The target is a phosphopantetheine-binding protein from Actinomycetes, possibly one domain of it.

Target sequence: MSDRITEESFVAAFSAALEEVTEEPLPPGFTLDSKFIDLDLDSMSRLEVITCLEDRLQQVIGDRMLGQSFTPRDLLDALNERSSGEKD

Starting binder: MSSSSSSSEDEEEYEELAREFAEKFANIRAKLLRLVQNGGTPEEIRRVRRRIREIIDEVLAVEGSEEVLLRLYRLLRENFRPLRWLLRQL

Here is the predicted structure of the unmutated complex.
Amino acid sequence: MSDRITEESFVAAFSAALEEVTEEPLPPGFTLDSKFIDLDLDSMSRLEVITCLEDRLQQVIGDRMLGQSFTPRDLLDALNERSSGEKD
Amino acid sequence: MSSSSSSSEDEEEYEELAREFAEKFANIRAKLLRLVQNGGTPEEIRRVRRRIREIIDEVLAVEGSEEVLLRLYRLLRENFRPLRWLLRQL
């Protein structure tokens, strides 16, 4: 099987990371296409969520993706492209 | 060989940004350390938290090549971890 991250796996990891940092569940109605800014997280909390998500996914995401990626789907797509397209 | 000349400019660009941000992080880390050691007013603590957020936002707003941005984000995470630890001591 490929190393691609499924939507289901990503949502689970993201939800767990968000809950670990904020101690609140994923907001009702939040989807992969919802914007990160709609979570009402300050930049410090976003750094913590990214760090936790990286640990859960065993992937390097980079804070740039959270600051420049506008939705979790943007991160998921970037991770899947990067893991399959690493250059030599 | 066009990629080679771009990487040299990327190294210079990163070094300039890194120096600038490292100074900002060092300054705020020193202020935060003094607050942890000596105590601070709630207003002083809020001001330090705001400044840290401002520095983070500046890093996240930088535009440039992906190589430069990834290096800056690594620097950001490395500098944020000790700040987060110190903030928890308040």
């Amino acid at each position: 099987m490929s190393d691609r991250i499924t939507e289901e796996s990503f949502v689970a990891a993201f939800s767990a990371a968000l809950e670990e940092v904020t101690e609140e569940p994923l907001p009702p109605g939040f989807t992969l296409d919802s914007k990160f800014i709609d979570l009402d997280l300050d930049s410090m909390s976003r750094l913590e969520v990214i760090t936790c998500l990286e640990d859960r996914l065993q992937q390097v995401i980079g804070d740039r993706m959270l600051g420049q990626s506008f939705t979790p789907r943007d991160l998921l797509d970037a991770l899947n492209e990067r893991s399959s397209g690493e250059k030599d | 060989m066009s990629s080679s000349s771009s990487s040299s400019e990327d190294e210079e660009e990163y070094e300039e940004l890194a120096r600038e941000f490292a100074e900002k992080f060092a300054n705020i880390r020193a202020k935060l350390l003094r607050l942890v050691q000596n105590g601070g007013t709630p207003e002083e603590i809020r001001r330090v938290r705001r400044r840290i957020r401002e520095i983070i936002d500046e890093v996240l707003a930088v535009e440039g090549s992906e190589e430069v941005l990834l290096r800056l984000y690594r620097l950001l995470r490395e500098n944020f971890r000790p700040l987060r630890w110190l903030l928890r001591q308040l």

All structures and effects on binding here are computed estimates, not laboratory measurements.

## Round 1: position 77

Changing R to D at position 77, in the binder's third helix, ranks worse than the start. The charge is reversed, but neither version is reliably placed on the target, so contacts cannot explain the drop.

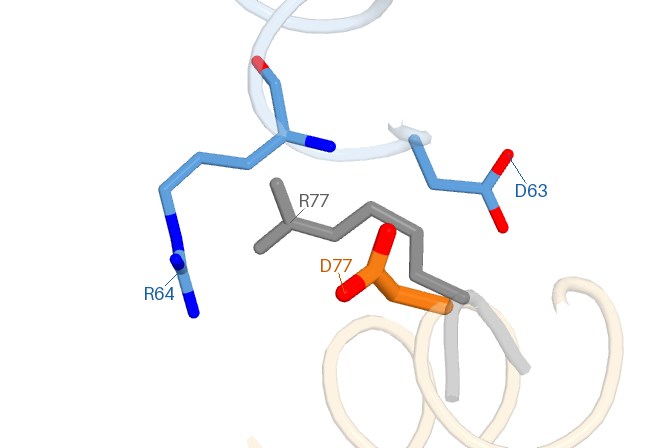
R to D at position 77 near target D63 and R64, with the old binder laid onto the new pose (old side chain gray, new one orange, target residues blue). Dashes in these pictures mark polar contacts in a single prediction; the description keeps to bonds found in a majority of the models.

## Round 2: position 56

With I to A at position 56, in the second helix, the binder comes out behind in the prediction. Alanine offers less hydrophobic surface, but with both placements uncertain, no particular contact can be blamed.

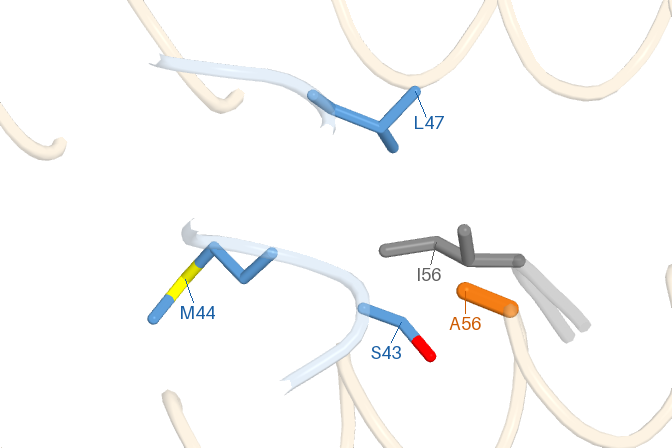
I to A at position 56, with target S43, M44 and L47.

## Round 3: position 64

G to S at position 64, in a binder loop, ranks better, and this variant becomes the working design. The binder now has a credible placement, although S64 makes no consistent contact with the target. Serine may restrict the loop between the second and third helices more than flexible glycine does.

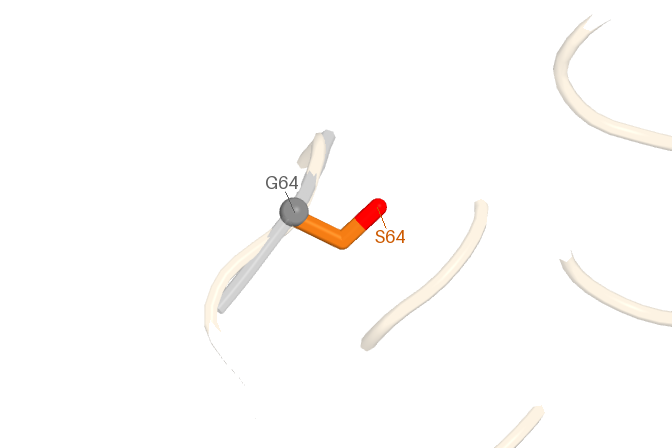
G to S at position 64, with the old binder laid onto the new pose and no target residue near enough to draw.

## Round 4: position 65

Next door, S to A at position 65 falls far behind the working design and is dropped. Binder S65 has no stable target contact, yet without it the docking becomes uncertain. Its hydroxyl might cap the start of the third helix, which alanine cannot do.

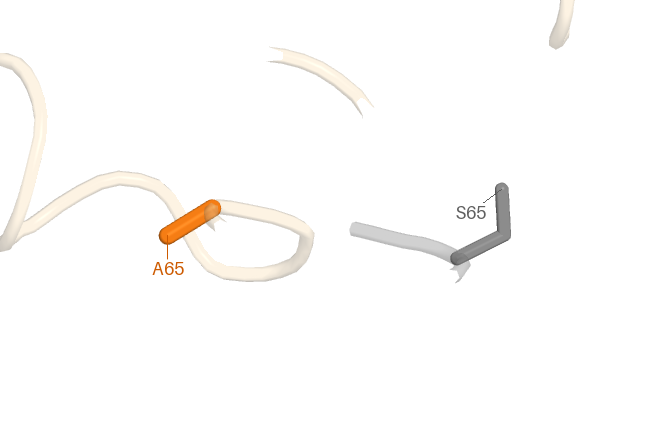
S to A at position 65, laid onto the earlier design's pose, with no target residue near enough to draw.

## Round 5: position 60

L to G at position 60, in the second helix, ranks worse. The leucine only grazes target S43, R46 and L66, but the glycine variant has no dependable placement. Glycine removes the side chain and tends to weaken helices, and either effect could matter.

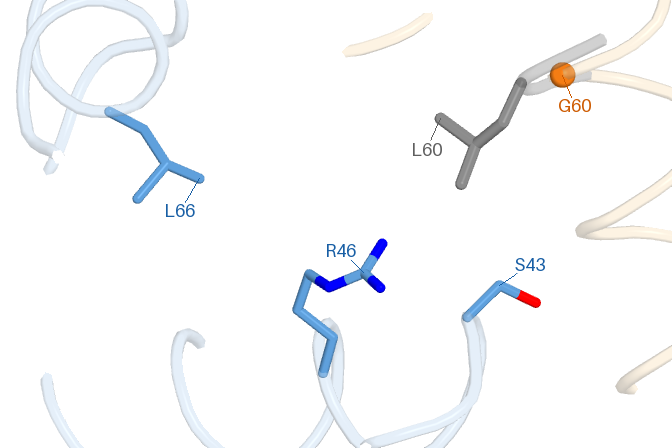
L to G at position 60, with target S43, R46 and L66.

## Round 6: position 52

The prediction puts I to T at position 52 behind the working design. From the second helix, I52 rests against target M44, while with threonine the docking is unclear. A smaller, more polar side chain is probably a poorer partner for methionine.

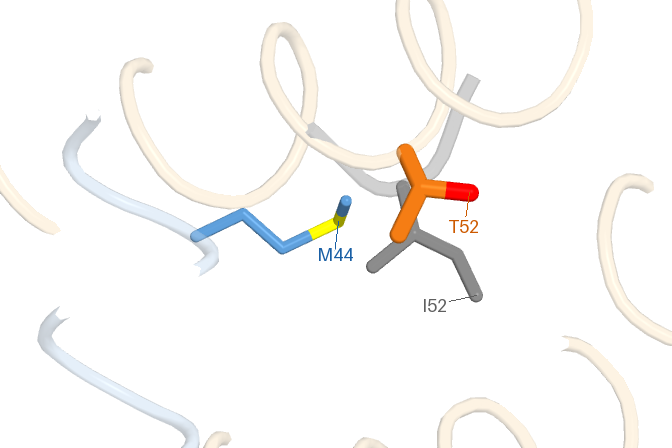
I to T at position 52, with target M44.

## Round 7: position 88

R to E at position 88, near the end of the third helix, ranks far worse. R88 forms a salt bridge with target E20, and the variant cannot be placed reliably. Glutamate presumably turns that attraction into repulsion.

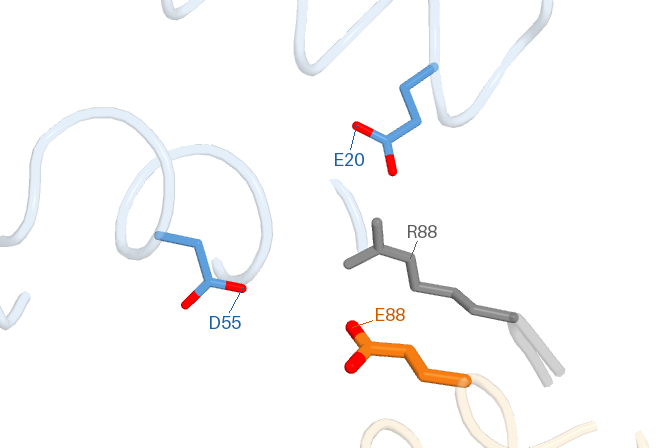
R to E at position 88, with target E20 and D55.

## Round 8: position 70

Substituting L to Y at position 70, early in the third helix, leaves the binder behind in the prediction. L70 lies against target R64, whereas tyrosine leaves the binding mode unresolved. The larger ring may not fit there.

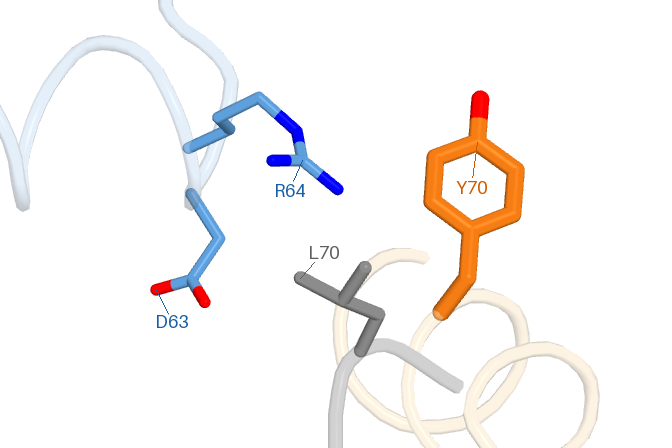
L to Y at position 70, with target D63 and R64.

## Round 9: position 80

F to Y at position 80, in the third helix, ranks worse. F80 nestles against M44, L47 and E48 on a target helix, and the tyrosine variant loses that defined placement. The only addition is a hydroxyl, which may be hard to accommodate at the ring's tip.

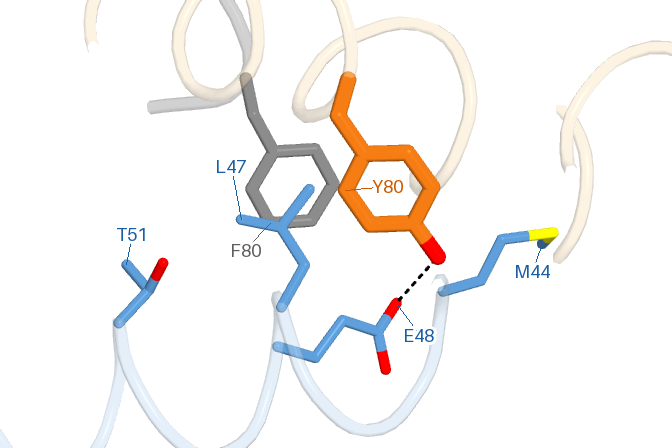
F to Y at position 80, with target M44, L47, E48 and T51.

## Round 10: position 49

R to T at position 49, in the second helix, comes out behind. R49 just brushes target M44, and with threonine the complex is uncertain. So light a contact explains little, though a positive charge may help on this acidic target.

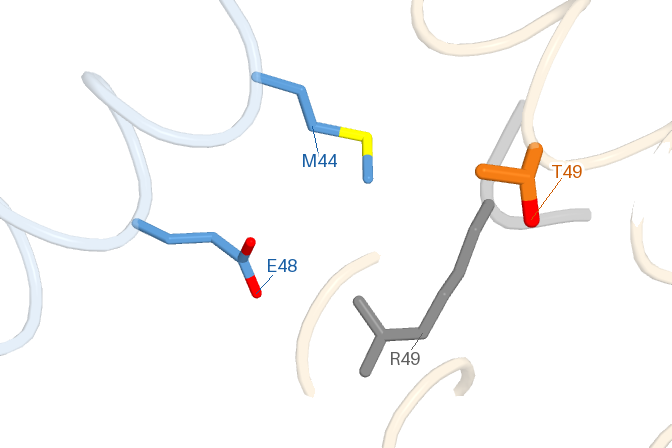
R to T at position 49, with target M44 and E48.

## Round 11: position 80

With F to Q at position 80, the binder ranks far worse. The ring's contacts with target M44, L47 and E48 give way to an unreliable placement. Polar, flexible glutamine is likely a poor cover for this largely hydrophobic patch.

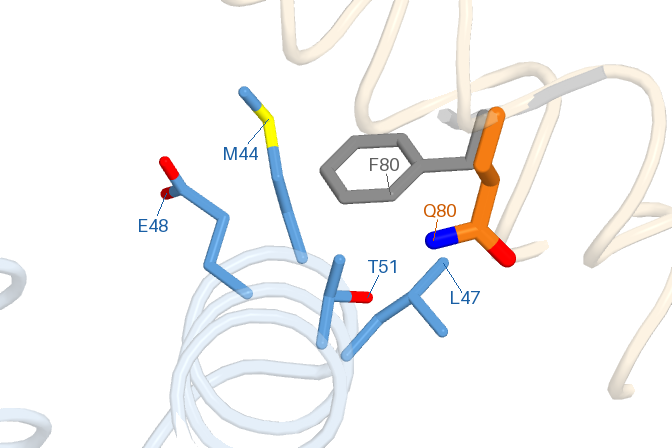
F to Q at position 80, laid onto the earlier design's pose, with target M44, L47, E48 and T51.

## Round 12: position 60

L to Y at position 60 comes out ahead in the prediction and joins S64 in the working design. Where leucine skims target S43, R46 and L66, tyrosine sits firmly against S43. Binder Y73 and R77 lose their packing against target L66, so the ring's closer fit seems to outweigh losses elsewhere.

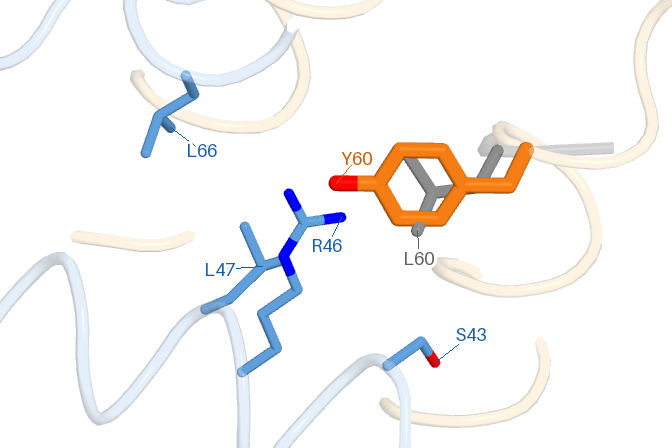
L to Y at position 60, with target S43, R46, L47 and L66.

## Round 13: position 80

F to M at position 80 lands far behind the working design. Phenylalanine covers target M44, L47 and E48, while methionine yields no trustworthy docking. Since methionine is also hydrophobic, the site appears to need the shape of a broad, rigid ring.

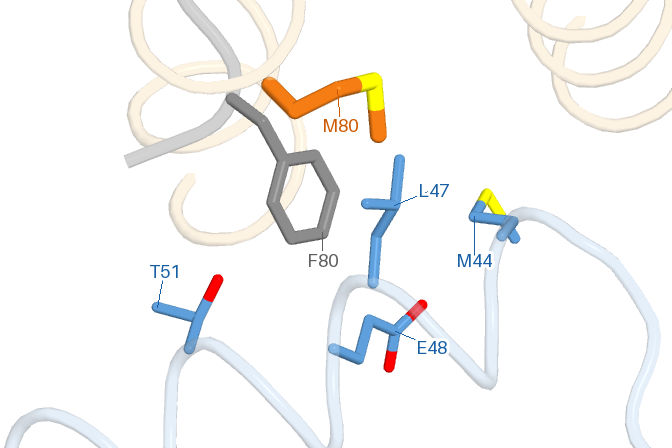
F to M at position 80, with target M44, L47, E48 and T51.

## Round 14: position 77

R to E at position 77 ranks worse. In the working design, R77 forms salt bridges with target E54 and D63 and a hydrogen bond to the backbone of target I61. Glutamate trades these for contact with target T51 and brings its negative charge close to E54. Acids seem unwelcome here, consistent with the earlier aspartate.

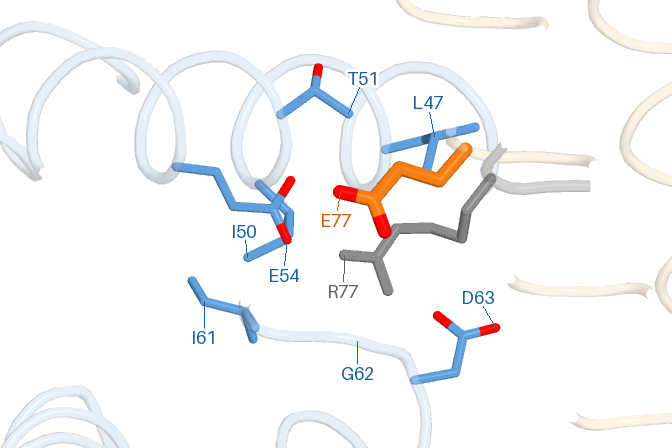
R to E at position 77, with target residues including T51, E54, I61 and D63.

## Round 15: position 84

R to Y at position 84, in the third helix, ranks better and is carried forward. Arginine forms salt bridges with target E20 and D55 and leans on T51 and C52. Tyrosine keeps the T51 and C52 contacts, adds packing against E48 and hydrogen bonds to E20. Nearby, binder W85 settles against target D55, while binder R81 loses its salt bridge to it. Broader packing with a polar link to E20 apparently outweighs the lost charge pairs.

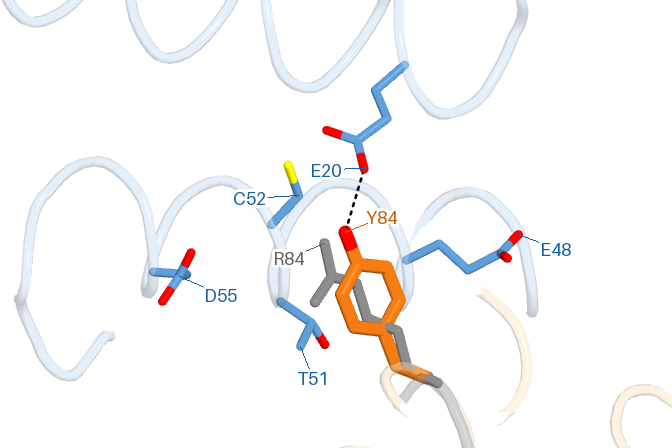
R to Y at position 84, with target E20, E48, T51, C52 and D55.

## Round 16: position 84

Y to L at position 84 comes out behind, so tyrosine stays. Leucine still touches target E48 and T51 but loses the C52 contact and the hydrogen bond to E20. Binder R81 regains its salt bridge with target D55, and W85 loses its contact there. Tyrosine's reach and hydroxyl both plausibly contribute.

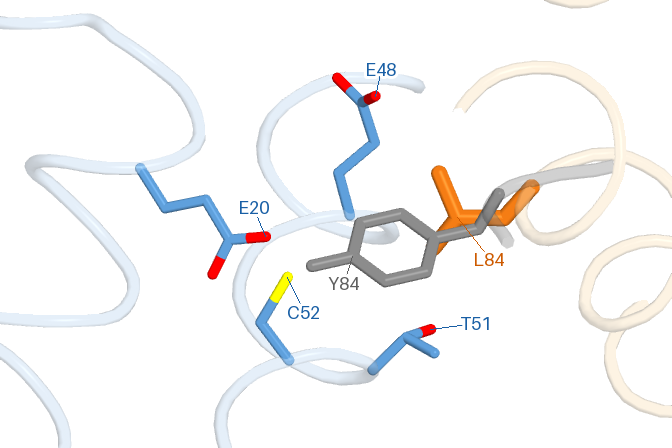
Y to L at position 84, with target E20, E48, T51 and C52.

## Round 17: position 77

The binder ranks worse with R to K at position 77. Lysine preserves the salt bridge with target E54 and the hydrogen bond to the I61 backbone, but loses the bridge to D63. Positive charge alone seems insufficient, perhaps because arginine's wider guanidinium group can span these partners.

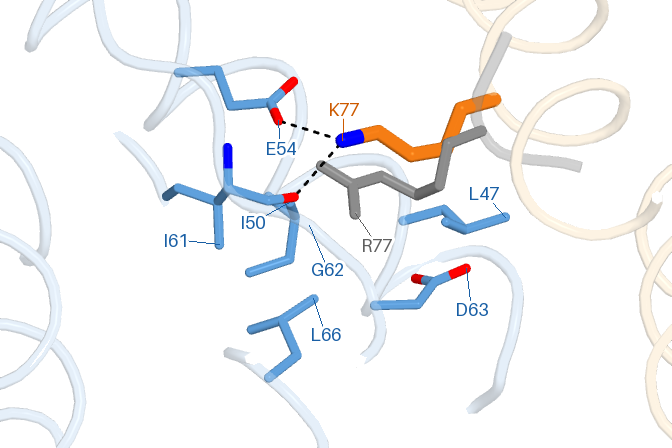
R to K at position 77, with target residues including E54, I61 and D63.

## Round 18: position 80

F to W at position 80 comes out about level in the prediction, and the working design keeps phenylalanine. Tryptophan retains the contacts with target M44, L47 and E48 and adds hydrogen bonds to T51 and the L47 backbone. These bring no net gain, but the result supports a need for an aromatic ring, with tyrosine's hydroxyl a possible misfit.

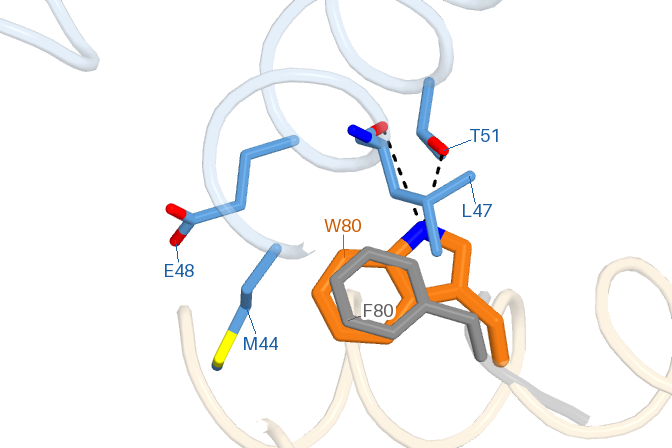
F to W at position 80, with target M44, L47, E48 and T51.

## The resulting design

The best design overall carries G to S at position 64, L to Y at position 60 and R to Y at position 84. It ranks far better than the start, and its interface is predicted with confidence.

Final binder: MSSSSSSSEDEEEYEELAREFAEKFANIRAKLLRLVQNGGTPEEIRRVRRRIREIIDEVYAVESSEEVLLRLYRLLRENFRPLYWLLRQL

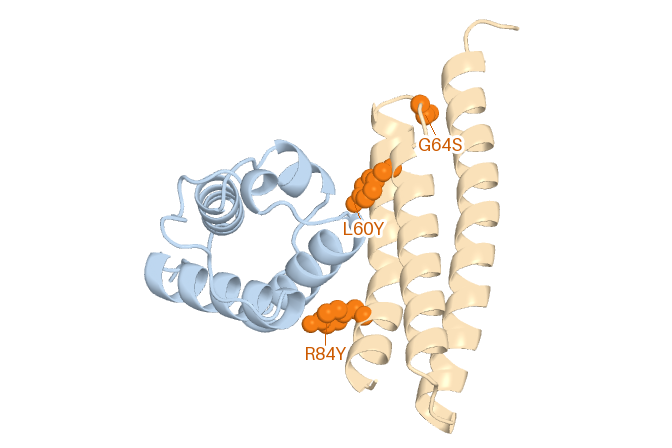
The whole final complex, with the target pale blue, the binder pale orange and side chains that differ from the start as orange spheres.

## What this target wants

The predictions favor a hydrophobic center laid over target M44 and L47 by the binder's second and third helices. I52, I56, L76 and F80 supply it, with F or W preferred at position 80. Tyrosines flank it: Y60 against target S43, and Y84 across E48, T51 and C52 with a hydrogen bond to E20.

Around this center, the predictions favor arginines facing the target's acids, with R77 reaching E54 and D63, and R88 reaching E20. The final model also pairs binder R49 with target E48, R53 with D42 and R81 with E54, while binder D57 hydrogen bonds to S43 and W85 rests on D55. Of these last binder positions, only 49 is tested. Away from the interface, serines are favored at loop positions 64 and 65.

The predictions argue against acids at binder positions 77 and 88, lysine at 77, smaller side chains at 49, 52, 56 and 60, tyrosine at 70, leucine at 84, and Y, Q or M at 80.